Target, a bacterial iron-sulfur cluster carrier protein: MNSEQDKPIVEQSQPASQNTQSEVDPLELQQRIIRVLRSIFDPEIPVNIYDLGLIYKLEVQPTGEVYIRMTLTSPMCPSAATLPYEVEQKVRQVPGVKEVKLELVWDPPYHPSMMSDAARIQLGFFD

Starting antibody Fv: VH: QVQLQQSGAELVRPGTSVKMSCKAAGYTFTDAWMGWIKQRPGHGLEWIGDIYPGDGLINYNEKFKVKATLTADTSSVTAYMQLSSLTSEDSAIYYCTRLDSKEGYYWGQGTLVTVSA VL: DIVMTQSPSSLAMSVGQKVTLSCKSSQSLYLSLFQRNYLAWYQQKPGQSPKMLVYFASNRASGVPDRFIGSGSGTDFTLTISSVQAEDLADYFCQQTRFFPLTFGAGTKLELK

Structure prediction before any mutation:
Amino acid sequence: MNSEQDKPIVEQSQPASQNTQSEVDPLELQQRIIRVLRSIFDPEIPVNIYDLGLIYKLEVQPTGEVYIRMTLTSPMCPSAATLPYEVEQKVRQVPGVKEVKLELVWDPPYHPSMMSDAARIQLGFFD
Amino acid sequence: QVQLQQSGAELVRPGTSVKMSCKAAGYTFTDAWMGWIKQRPGHGLEWIGDIYPGDGLINYNEKFKVKATLTADTSSVTAYMQLSSLTSEDSAIYYCTRLDSKEGYYWGQGTLVTVSA
Amino acid sequence: DIVMTQSPSSLAMSVGQKVTLSCKSSQSLYLSLFQRNYLAWYQQKPGQSPKMLVYFASNRASGVPDRFIGSGSGTDFTLTISSVQAEDLADYFCQQTRFFPLTFGAGTKLELK
């Protein structure tokens, strides 16, 4: 299951330092971003996109610059127009994020083996 | 043998909180989802949410997201559910459940909660 | 929320008769990527916890007698009891697990004549 359902971690008030132009701890920012990604669900599958394995790369800089490489479960997926936009918008709203570059890729193609153990168990893939 | 042992019945007053437990045995606690189901006469079965103790993932039914808090303690092999701000609508039997797709769900015996002024 | 509609609401049967219970979902429960219908059937005998009979629409859970047969796909599902036994007196529920929140049907009560 996803971390968005953990009570109010991502939505808590930001530290006072976020009103400055200072750099952020990239590991802490990465964890905040992962929690947001775990709150975003595939419209066809009852699993968040992070545990589903749709995020191929997440790079976070101390400057608050974020790069995301992601895919969808199929090139013909009806969410192709909306899900990447939702990801970009929600990650951009994370305190400490300055800029987001999102790249939608189709190679390698998504495969169910990319799911986390939690997702595989939830969906009945026990090997 | 998978076993889910739930805590005993609770008689509580409106406005208070209750925390119930579900102690697991017979499987690797961190390798399965633990779900929680509400059953009230005339209202059928309602899914509250589930937790994956291995990495702390939780799914909530939005209807229960404020009412219920799911936690798990891997050291005591126990899942917990806390219900807050109790009303008469919260009087029900609450089950914990564990999924094993080869054997289906295993269900605890249920915890009866009665909210009475 | 996905609505699960069960029919009939109650049914009285004699031992040995064939019973067919219906469960309809307001949206398809079939996931083509995984080739599965995310639908389960439960039995609840008086005074007991529910027990899963069938998962993924047609897979019988361990220890469940062969007389319990789940079938269907998409939006329409059935649970068939090929020859009802006295111990089958219970409420029967379907549950969908494709969409959050997970939802149950209102149930079918099976009684003996």
């Amino acid at each position: 299951m996803n971390s968005e359902q953990d009570k109010p971690i991502v939505e808590q008030s930001q530290p006072a330092s976020q009103n400055t132009q200072s750099e952020v701890d990239p590991l802490e920012l990465q964890q905040r971003i992962i929690r947001v990604l775990r709150s975003i669900f595939d419209p066809e599958i009852p699993v968040n996109i992070y545990d589903l394995g749709l995020i191929y790369k997440l790079e976070v800089q101390p400057t608050g610059e974020v790069y995301i490489r992601m895919t969808l479960t199929s090139p013909m997926c009806p969410s192709a127009a909306t899900l990447p936009y939702e990801v970009e918008q929600k990650v951009r709203q994370v305190p400490g994020v300055k800029e987001v570059k999102l790249e939608l890729v189709w190679d390698p193609p998504y495969h169910p083996s990319m799911m986390s153990d939690a997702a595989r168990i939830q969906l009945g893939f026990f090997d | 043998q998978v076993q889910l042992q739930q805590s005993g019945a609770e008689l509580v007053r409106p406005g208070t909180s209750v925390k119930m437990s579900c102690k697991a045995a017979g499987y690797t606690f961190t390798d399965a989802w633990m779900g929680w189901i509400k059953q009230r006469p005339g209202h059928g079965l309602e899914w509250i949410g589930d937790i994956y103790p291995g990495d702390g993932l939780i799914n909530y039914n939005e209807k229960f997201k404020v009412k219920a808090t799911l936690t798990a303690d891997t050291s005591s092999v126990t899942a917990y559910m806390q219900l807050s701000s109790l009303t008469s609508e919260d009087s029900a039997i609450y089950y914990c459940t564990r999924l094993d797709s080869k054997e289906g769900y295993y269900w605890g015996q249920g915890t009866l909660v009665t909210v009475s002024a | 929320d996905i609505v699960m509609t069960q029919s009939p609401s109650s049914l009285a049967m004699s031992v040995g008769q064939k019973v067919t219970l219906s469960c309809k979902s307001s949206q398809s429960l079939y996931l083509s990527l995984f080739q599965r219908n995310y639908l389960a059937w439960y039995q609840q005998k008086p005074g007991q916890s529910p027990k899963m009979l069938v998962y993924f629409a047609s897979n019988r859970a361990s220890g469940v007698p062969d007389r319990f047969i789940g079938s269907g796909s998409g939006t329409d599902f059935t649970l068939t009891i090929s020859s009802v036994q006295a111990e089958d007196l219970a409420d029967y529920f379907c549950q969908q697990t494709r969409f959050f929140p997970l939802t149950f049907g209102a149930g079918t009560k099976l009684e003996l004549k």

The site combined a loop stretch running through F41, E44, I45 and P46 with a helical segment carrying A118, I121, Q122 and L123, followed by G124 and F125. The heavy chain lay against that helix and reached R38, while the light chain covered the loop, the end of the helix and a patch around P112.

Binder residues carry the prefix H: or L: and are numbered sequentially along each chain, and target residues have no prefix. All structures and binding changes were computed, and none was measured in the lab. Each trial was built on and compared with the reference, the best design up to that point.

## Trial 1. L:F99→Q

L:F99→Q was predicted to bind much more weakly. This CDR-L3 phenylalanine had no stable contact with the target, and the variant could not be placed reliably, so contacts do not explain the loss. The ring may have supported the loop between L:R98 and L:F100, which both touched the target.

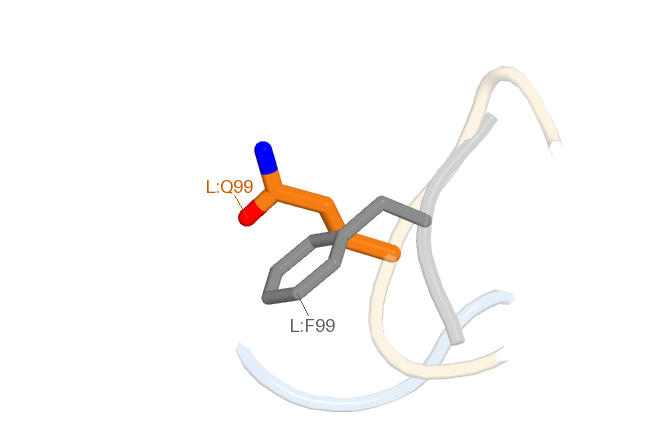
L:F99→Q laid onto the reference pose, with the old side chain gray, the new one orange and no target residue (blue in the close-ups) near enough to be drawn. Throughout, dashed lines are the polar contacts of just the one model drawn; the text goes by what most predictions agree on, which may be fewer bonds.

## Trial 2. L:F99→Q + L:F100→L

With L:F99→Q + L:F100→L, the modelled interface deteriorated sharply. L:F100 had rested against F41 and P46, and the variant had no dependable binding mode. Since L:F99→Q alone gave a large loss, the effect of the leucine remained unknown.

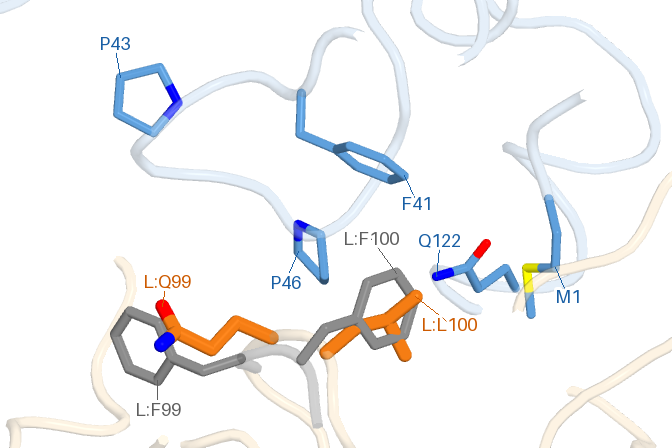
L:F100→L + L:F99→Q laid onto the reference pose, near F41, P43, P46 and Q122.

## Trial 3. L:Y38→H

Predicted affinity decreased steeply with L:Y38→H. The CDR-L1 tyrosine had both packed against L123 and hydrogen-bonded to its backbone. The variant's position was uncertain, but histidine is shorter and probably could not reach far enough to do both jobs.

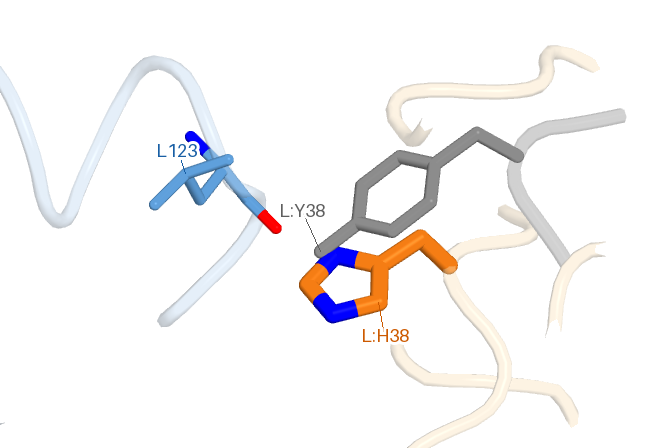
L:Y38→H beside L123.

## Trial 4. L:Y38→G

L:Y38→G was predicted to be strongly deleterious, again without a reliable complex. Glycine offers neither a ring nor a hydroxyl to L123. Together with the histidine, it suggested that this position needed the full reach of tyrosine.

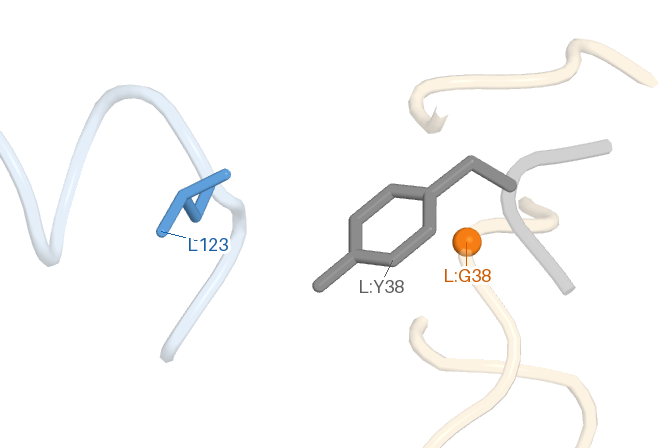
L:Y38→G beside L123.

## Trial 5. H:N59→L + L:R98→W

H:N59→L + L:R98→W was expected to reduce affinity greatly. H:N59 had only grazed F41 and Q122, whereas L:R98 had formed a salt bridge with E44 and a hydrogen bond to its backbone. Tryptophan cannot pair with a negative charge, which made it the likelier cause, although the mutations were not separated and no trustworthy pose emerged.

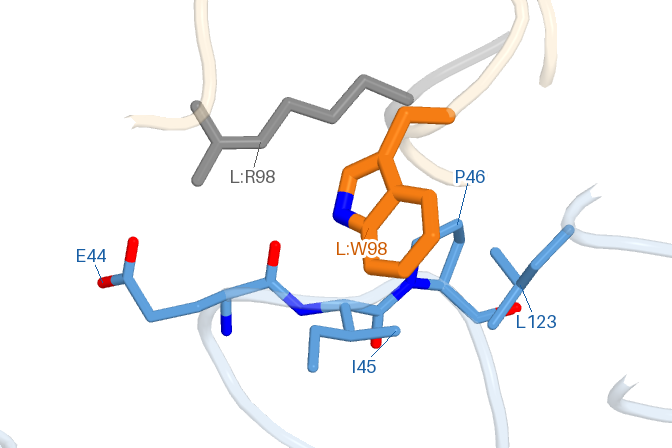
L:R98→W laid onto the reference pose, near E44, I45, P46 and L123.

## Trial 6. H:Y52→N + H:L57→G

The variant with H:Y52→N + H:L57→G was predicted to bind far more weakly. In CDR-H2, H:Y52 had covered A118 and I121, while H:L57 had brushed R38, D51 and A118. The variant could not be positioned with confidence. Both mutations removed nonpolar surface facing the helix, and either might have mattered.

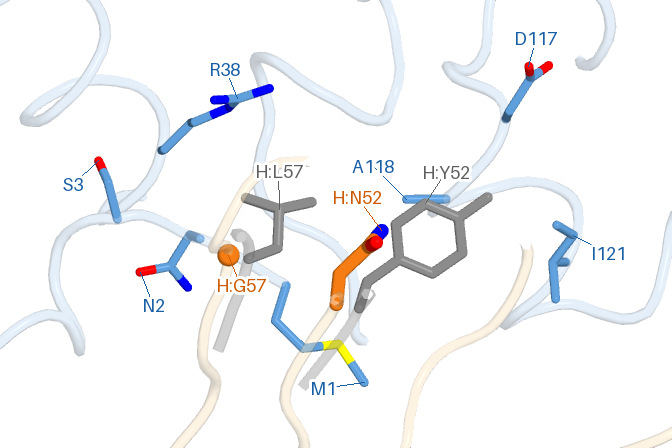
H:Y52→N + H:L57→G laid onto the reference pose, near R38, D117, A118 and I121.

## Trial 7. L:R36→N

The modelled interface deteriorated severely with L:R36→N. This CDR-L1 arginine had hydrogen-bonded to the backbone of L123 and G124 and lain against F125. Exposed carbonyls at the end of a helix suit a long, positively charged donor. Asparagine was probably too short to substitute, though its placement was unresolved.

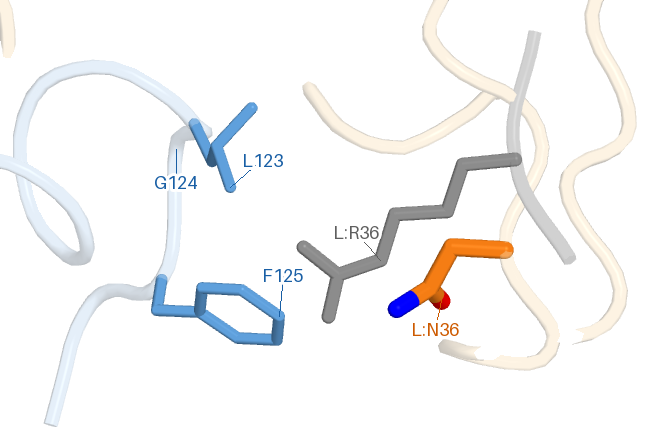
L:R36→N near L123, G124 and F125.

## Trial 8. L:L31→I + L:R98→N

A large decrease in predicted affinity followed L:L31→I + L:R98→N. L:L31 had packed against I45 and L:R98 had paired with E44, but the variant gave no credible arrangement to compare. Both trials that removed this arginine fared poorly, consistent with a need for its charge, though each included another mutation.

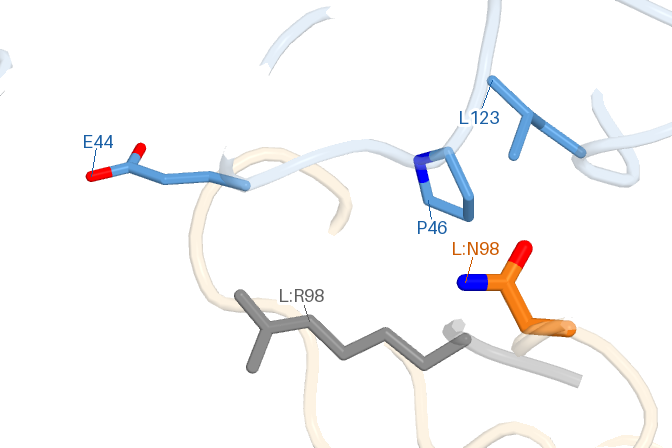
L:R98→N near E44, P46 and L123.

## Trial 9. L:L102→F

L:L102→F was predicted to bind more tightly and became the reference. The CDR-L3 leucine had made no persistent contact, whereas phenylalanine reached P46, which L:F100 also covered. Aromatic faces pack well against proline rings, and this added contact plausibly explained the gain.

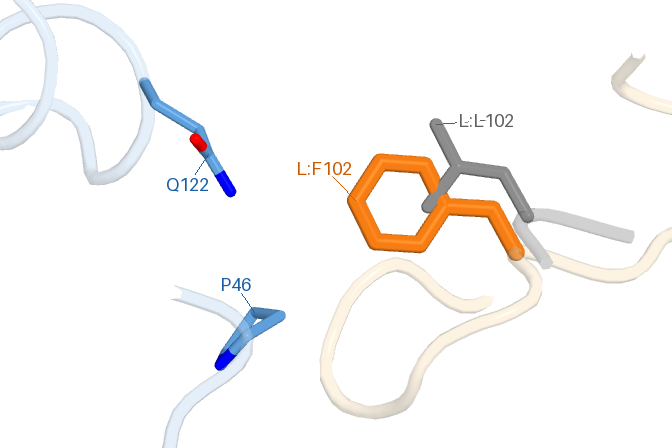
L:L102→F near P46 and Q122.

## Trial 10. L:F34→L

L:F34→L was expected to enhance affinity and was carried forward. The CDR-L1 phenylalanine had touched I45, P112, M115, L123 and F125, of which leucine retained P112, L123 and F125. Packing of L:R36 on F125 and of L:F56 on G124 also disappeared. These losses do not explain an improvement, but a smaller side chain may have fitted the hydrophobic patch with less strain.

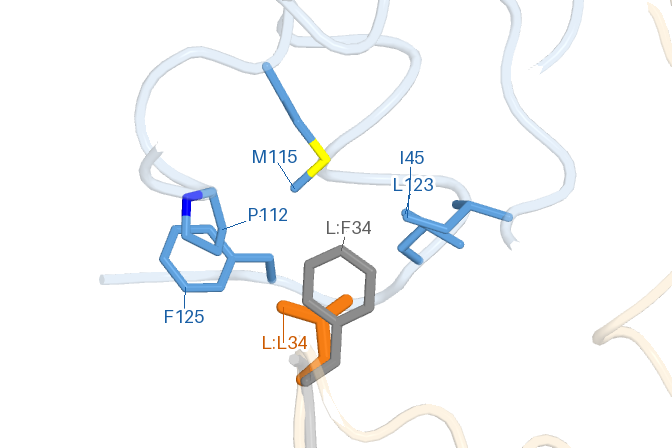
L:F34→L among I45, P112, M115, L123 and F125.

## Trial 11. H:D55→I

H:D55→I was predicted to be highly deleterious. The aspartate had formed a salt bridge with R38 while sitting near the like charge of D51. Isoleucine made only glancing contact with R38, and L:R36 lost its hydrogen bond to L123, although H:L99 gained packing on Q122. The salt bridge appeared to be worth more than relief from the repulsion.

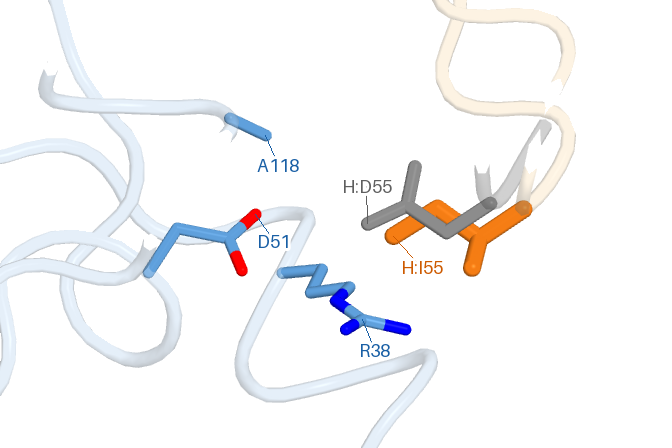
H:D55→I near R38, D51 and A118.

## Trial 12. L:L33→I + L:T97→F

Predicted affinity decreased greatly with L:L33→I + L:T97→F. Isoleucine kept the leucine's contacts with Y110 and P112 and added T73, while phenylalanine, like the threonine before it, only skimmed P46. Elsewhere, the H:D55 salt bridge to R38 and the L:R36 hydrogen bond to L123 were lost. One or both mutations may have shifted the binder enough to disturb these polar contacts.

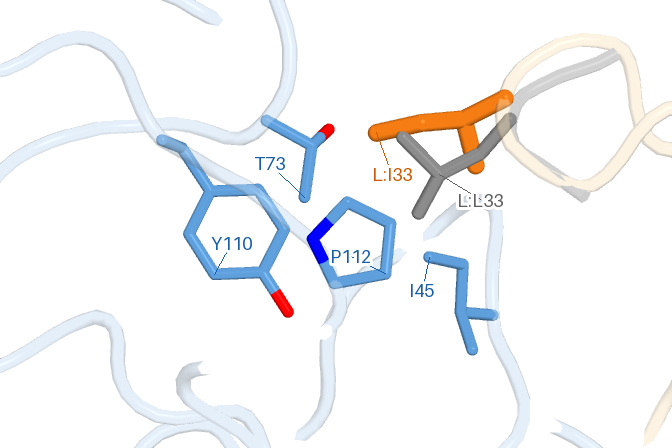
L:L33→I near I45, T73, Y110 and P112.

## Trial 13. H:Y52→N

On its own, H:Y52→N was expected to reduce affinity drastically. The tyrosine's packing on A118 and I121 gave way to a complex too uncertain to interpret. A small polar side chain presumably covered this nonpolar helix face poorly, and it could have accounted for the loss in trial 6.

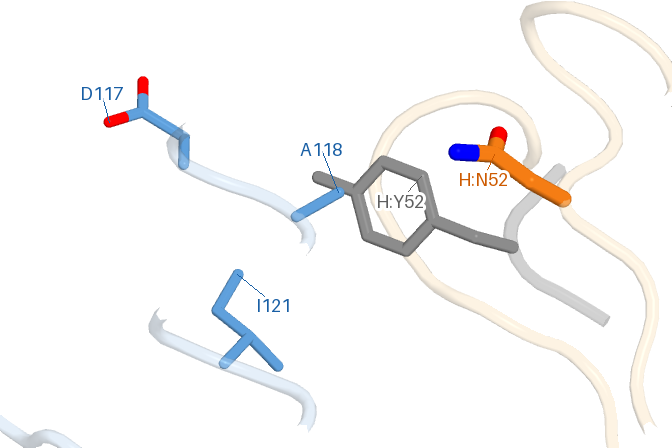
H:Y52→N near D117, A118 and I121.

## Trial 14. H:S101→Y + L:T97→R

The modelled interface improved with H:S101→Y + L:T97→R, and both mutations entered the reference. In CDR-H3, serine's hydrogen bond to the I121 backbone was exchanged for tyrosine packing on L123 and G124. Glycine leaves the backbone accessible to a flat ring, which may have favored the swap. L:R97 stayed at the fringe of P46, as threonine had, so the visible change lay with the tyrosine, but neither mutation was tested alone.

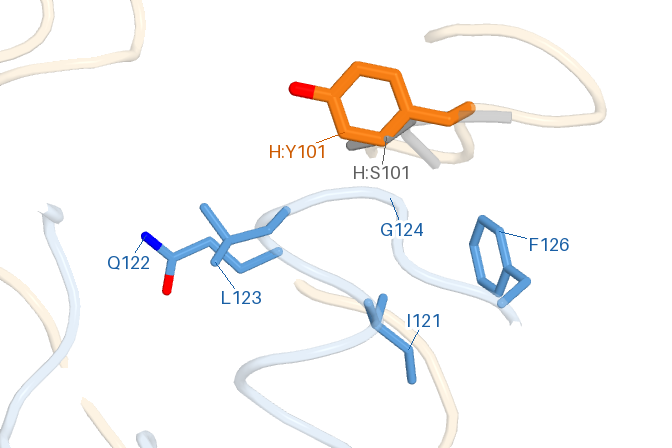
H:S101→Y near I121, Q122, L123, G124 and F126.

## Trial 15. L:F56→V + L:F100→W

L:F56→V + L:F100→W was predicted to bind much more weakly. Valine lost the light contact that L:F56 in CDR-L2 had made with L123 and G124. Tryptophan preserved packing on F41 and P46, and H:L99 gained contact with Q122. Such modest changes hardly explain so large a loss, which might have reflected crowding by tryptophan or lost support from L:F56.

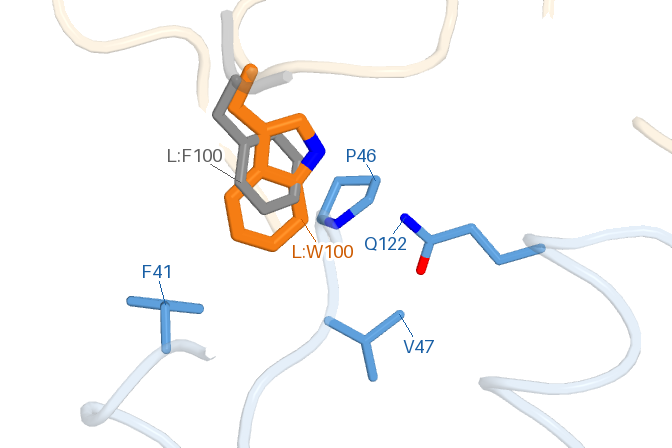
L:F100→W near F41, P46, V47 and Q122.

## Trial 16. H:Y52→W

H:Y52→W was predicted to be about neutral, and the reference kept its tyrosine. Tryptophan maintained packing on A118 and I121 and extended to D117. H:L57 also settled against R38, and H:D55 no longer lay close to D51, all without a clear benefit. Set beside asparagine, this suggested that an aromatic ring mattered here and extra size added little.

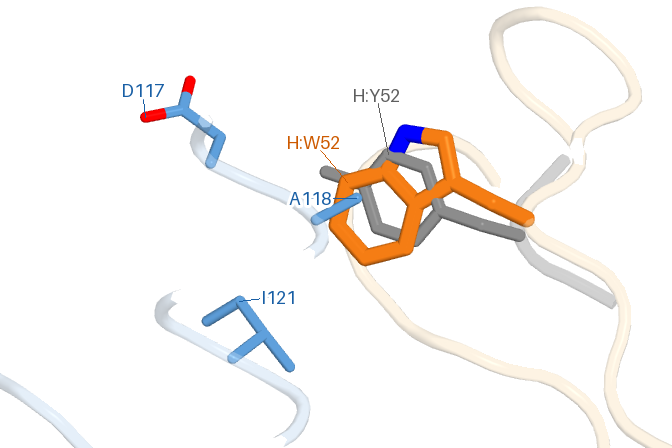
H:Y52→W near D117, A118 and I121.

## Trial 17. H:D55→T + L:L31→R

With H:D55→T + L:L31→R, the modelled interface deteriorated substantially. Threonine gave up the R38 salt bridge and held no lasting target contact. Arginine kept the leucine's contact with I45 and lay against E44 without forming a salt bridge. L:L33 gained T73, but the hydrogen bonds from L:R36 to L123 and from L:R98 to the E44 backbone disappeared. Removing the aspartate fitted the loss in trial 11, though the arginine may have contributed.

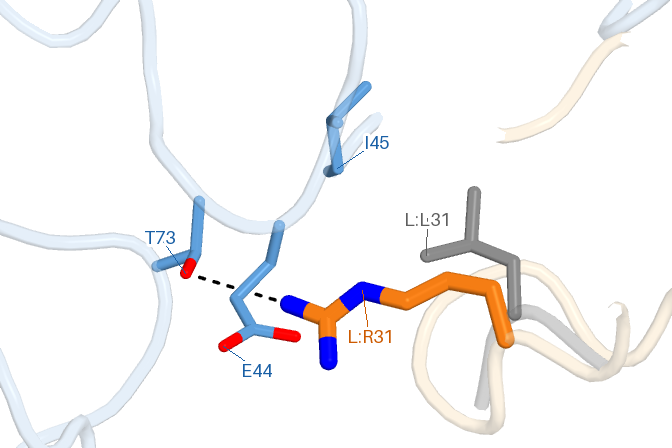
L:L31→R near E44, I45 and T73.

## The final design

The best design came from trial 14 and carried L:L102→F + L:F34→L + H:S101→Y + L:T97→R. It was predicted to bind far more tightly than the starting antibody, with a confidently modelled interface.

Final sequence: VH: QVQLQQSGAELVRPGTSVKMSCKAAGYTFTDAWMGWIKQRPGHGLEWIGDIYPGDGLINYNEKFKVKATLTADTSSVTAYMQLSSLTSEDSAIYYCTRLDYKEGYYWGQGTLVTVSA VL: DIVMTQSPSSLAMSVGQKVTLSCKSSQSLYLSLLQRNYLAWYQQKPGQSPKMLVYFASNRASGVPDRFIGSGSGTDFTLTISSVQAEDLADYFCQQRRFFPFTFGAGTKLELK

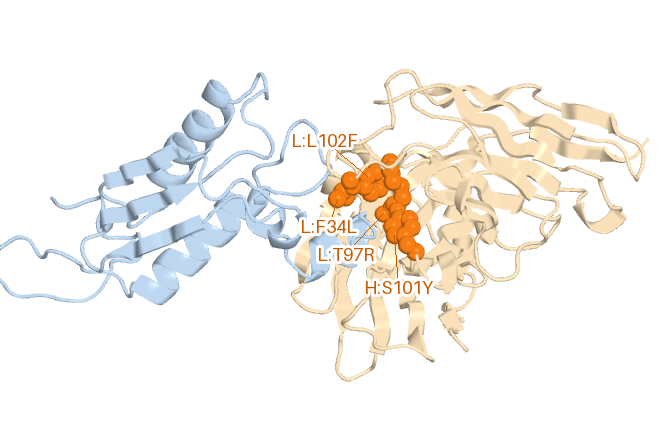
The final complex, with the target pale blue, the binder pale orange and side chains that differ from the start shown as orange spheres.

## What the target wants from a binder

The predictions favored aromatic cover for the exposed nonpolar surfaces. On the helix, H:W33 packed against A118, I121 and Q122 and hydrogen-bonded to the A118 backbone, though it was never varied. Beside it, H:52 accepted tyrosine or tryptophan, and H:Y101 covered L123 and G124. On the loop, L:F100 met F41 and P46, and phenylalanine at L:102 added to the P46 contact. The patch formed by P112, L123 and F125 preferred leucine to phenylalanine at L:34.

The favored polar contacts were an aspartate at H:55 facing R38, and the long donors L:R36 and L:Y38 reaching the backbone at the helix end. The pairing of L:R98 with E44 also looked worth keeping, on less direct evidence.

The predictions argued against shortening those donors, neutralizing those salt bridges, or putting a small polar residue at H:52. They also favored keeping L:F99, even though it had no stable target contact. Added packing was no guarantee of improvement, since variants that gained it while losing polar contacts to R38 and L123 were predicted to bind much more weakly.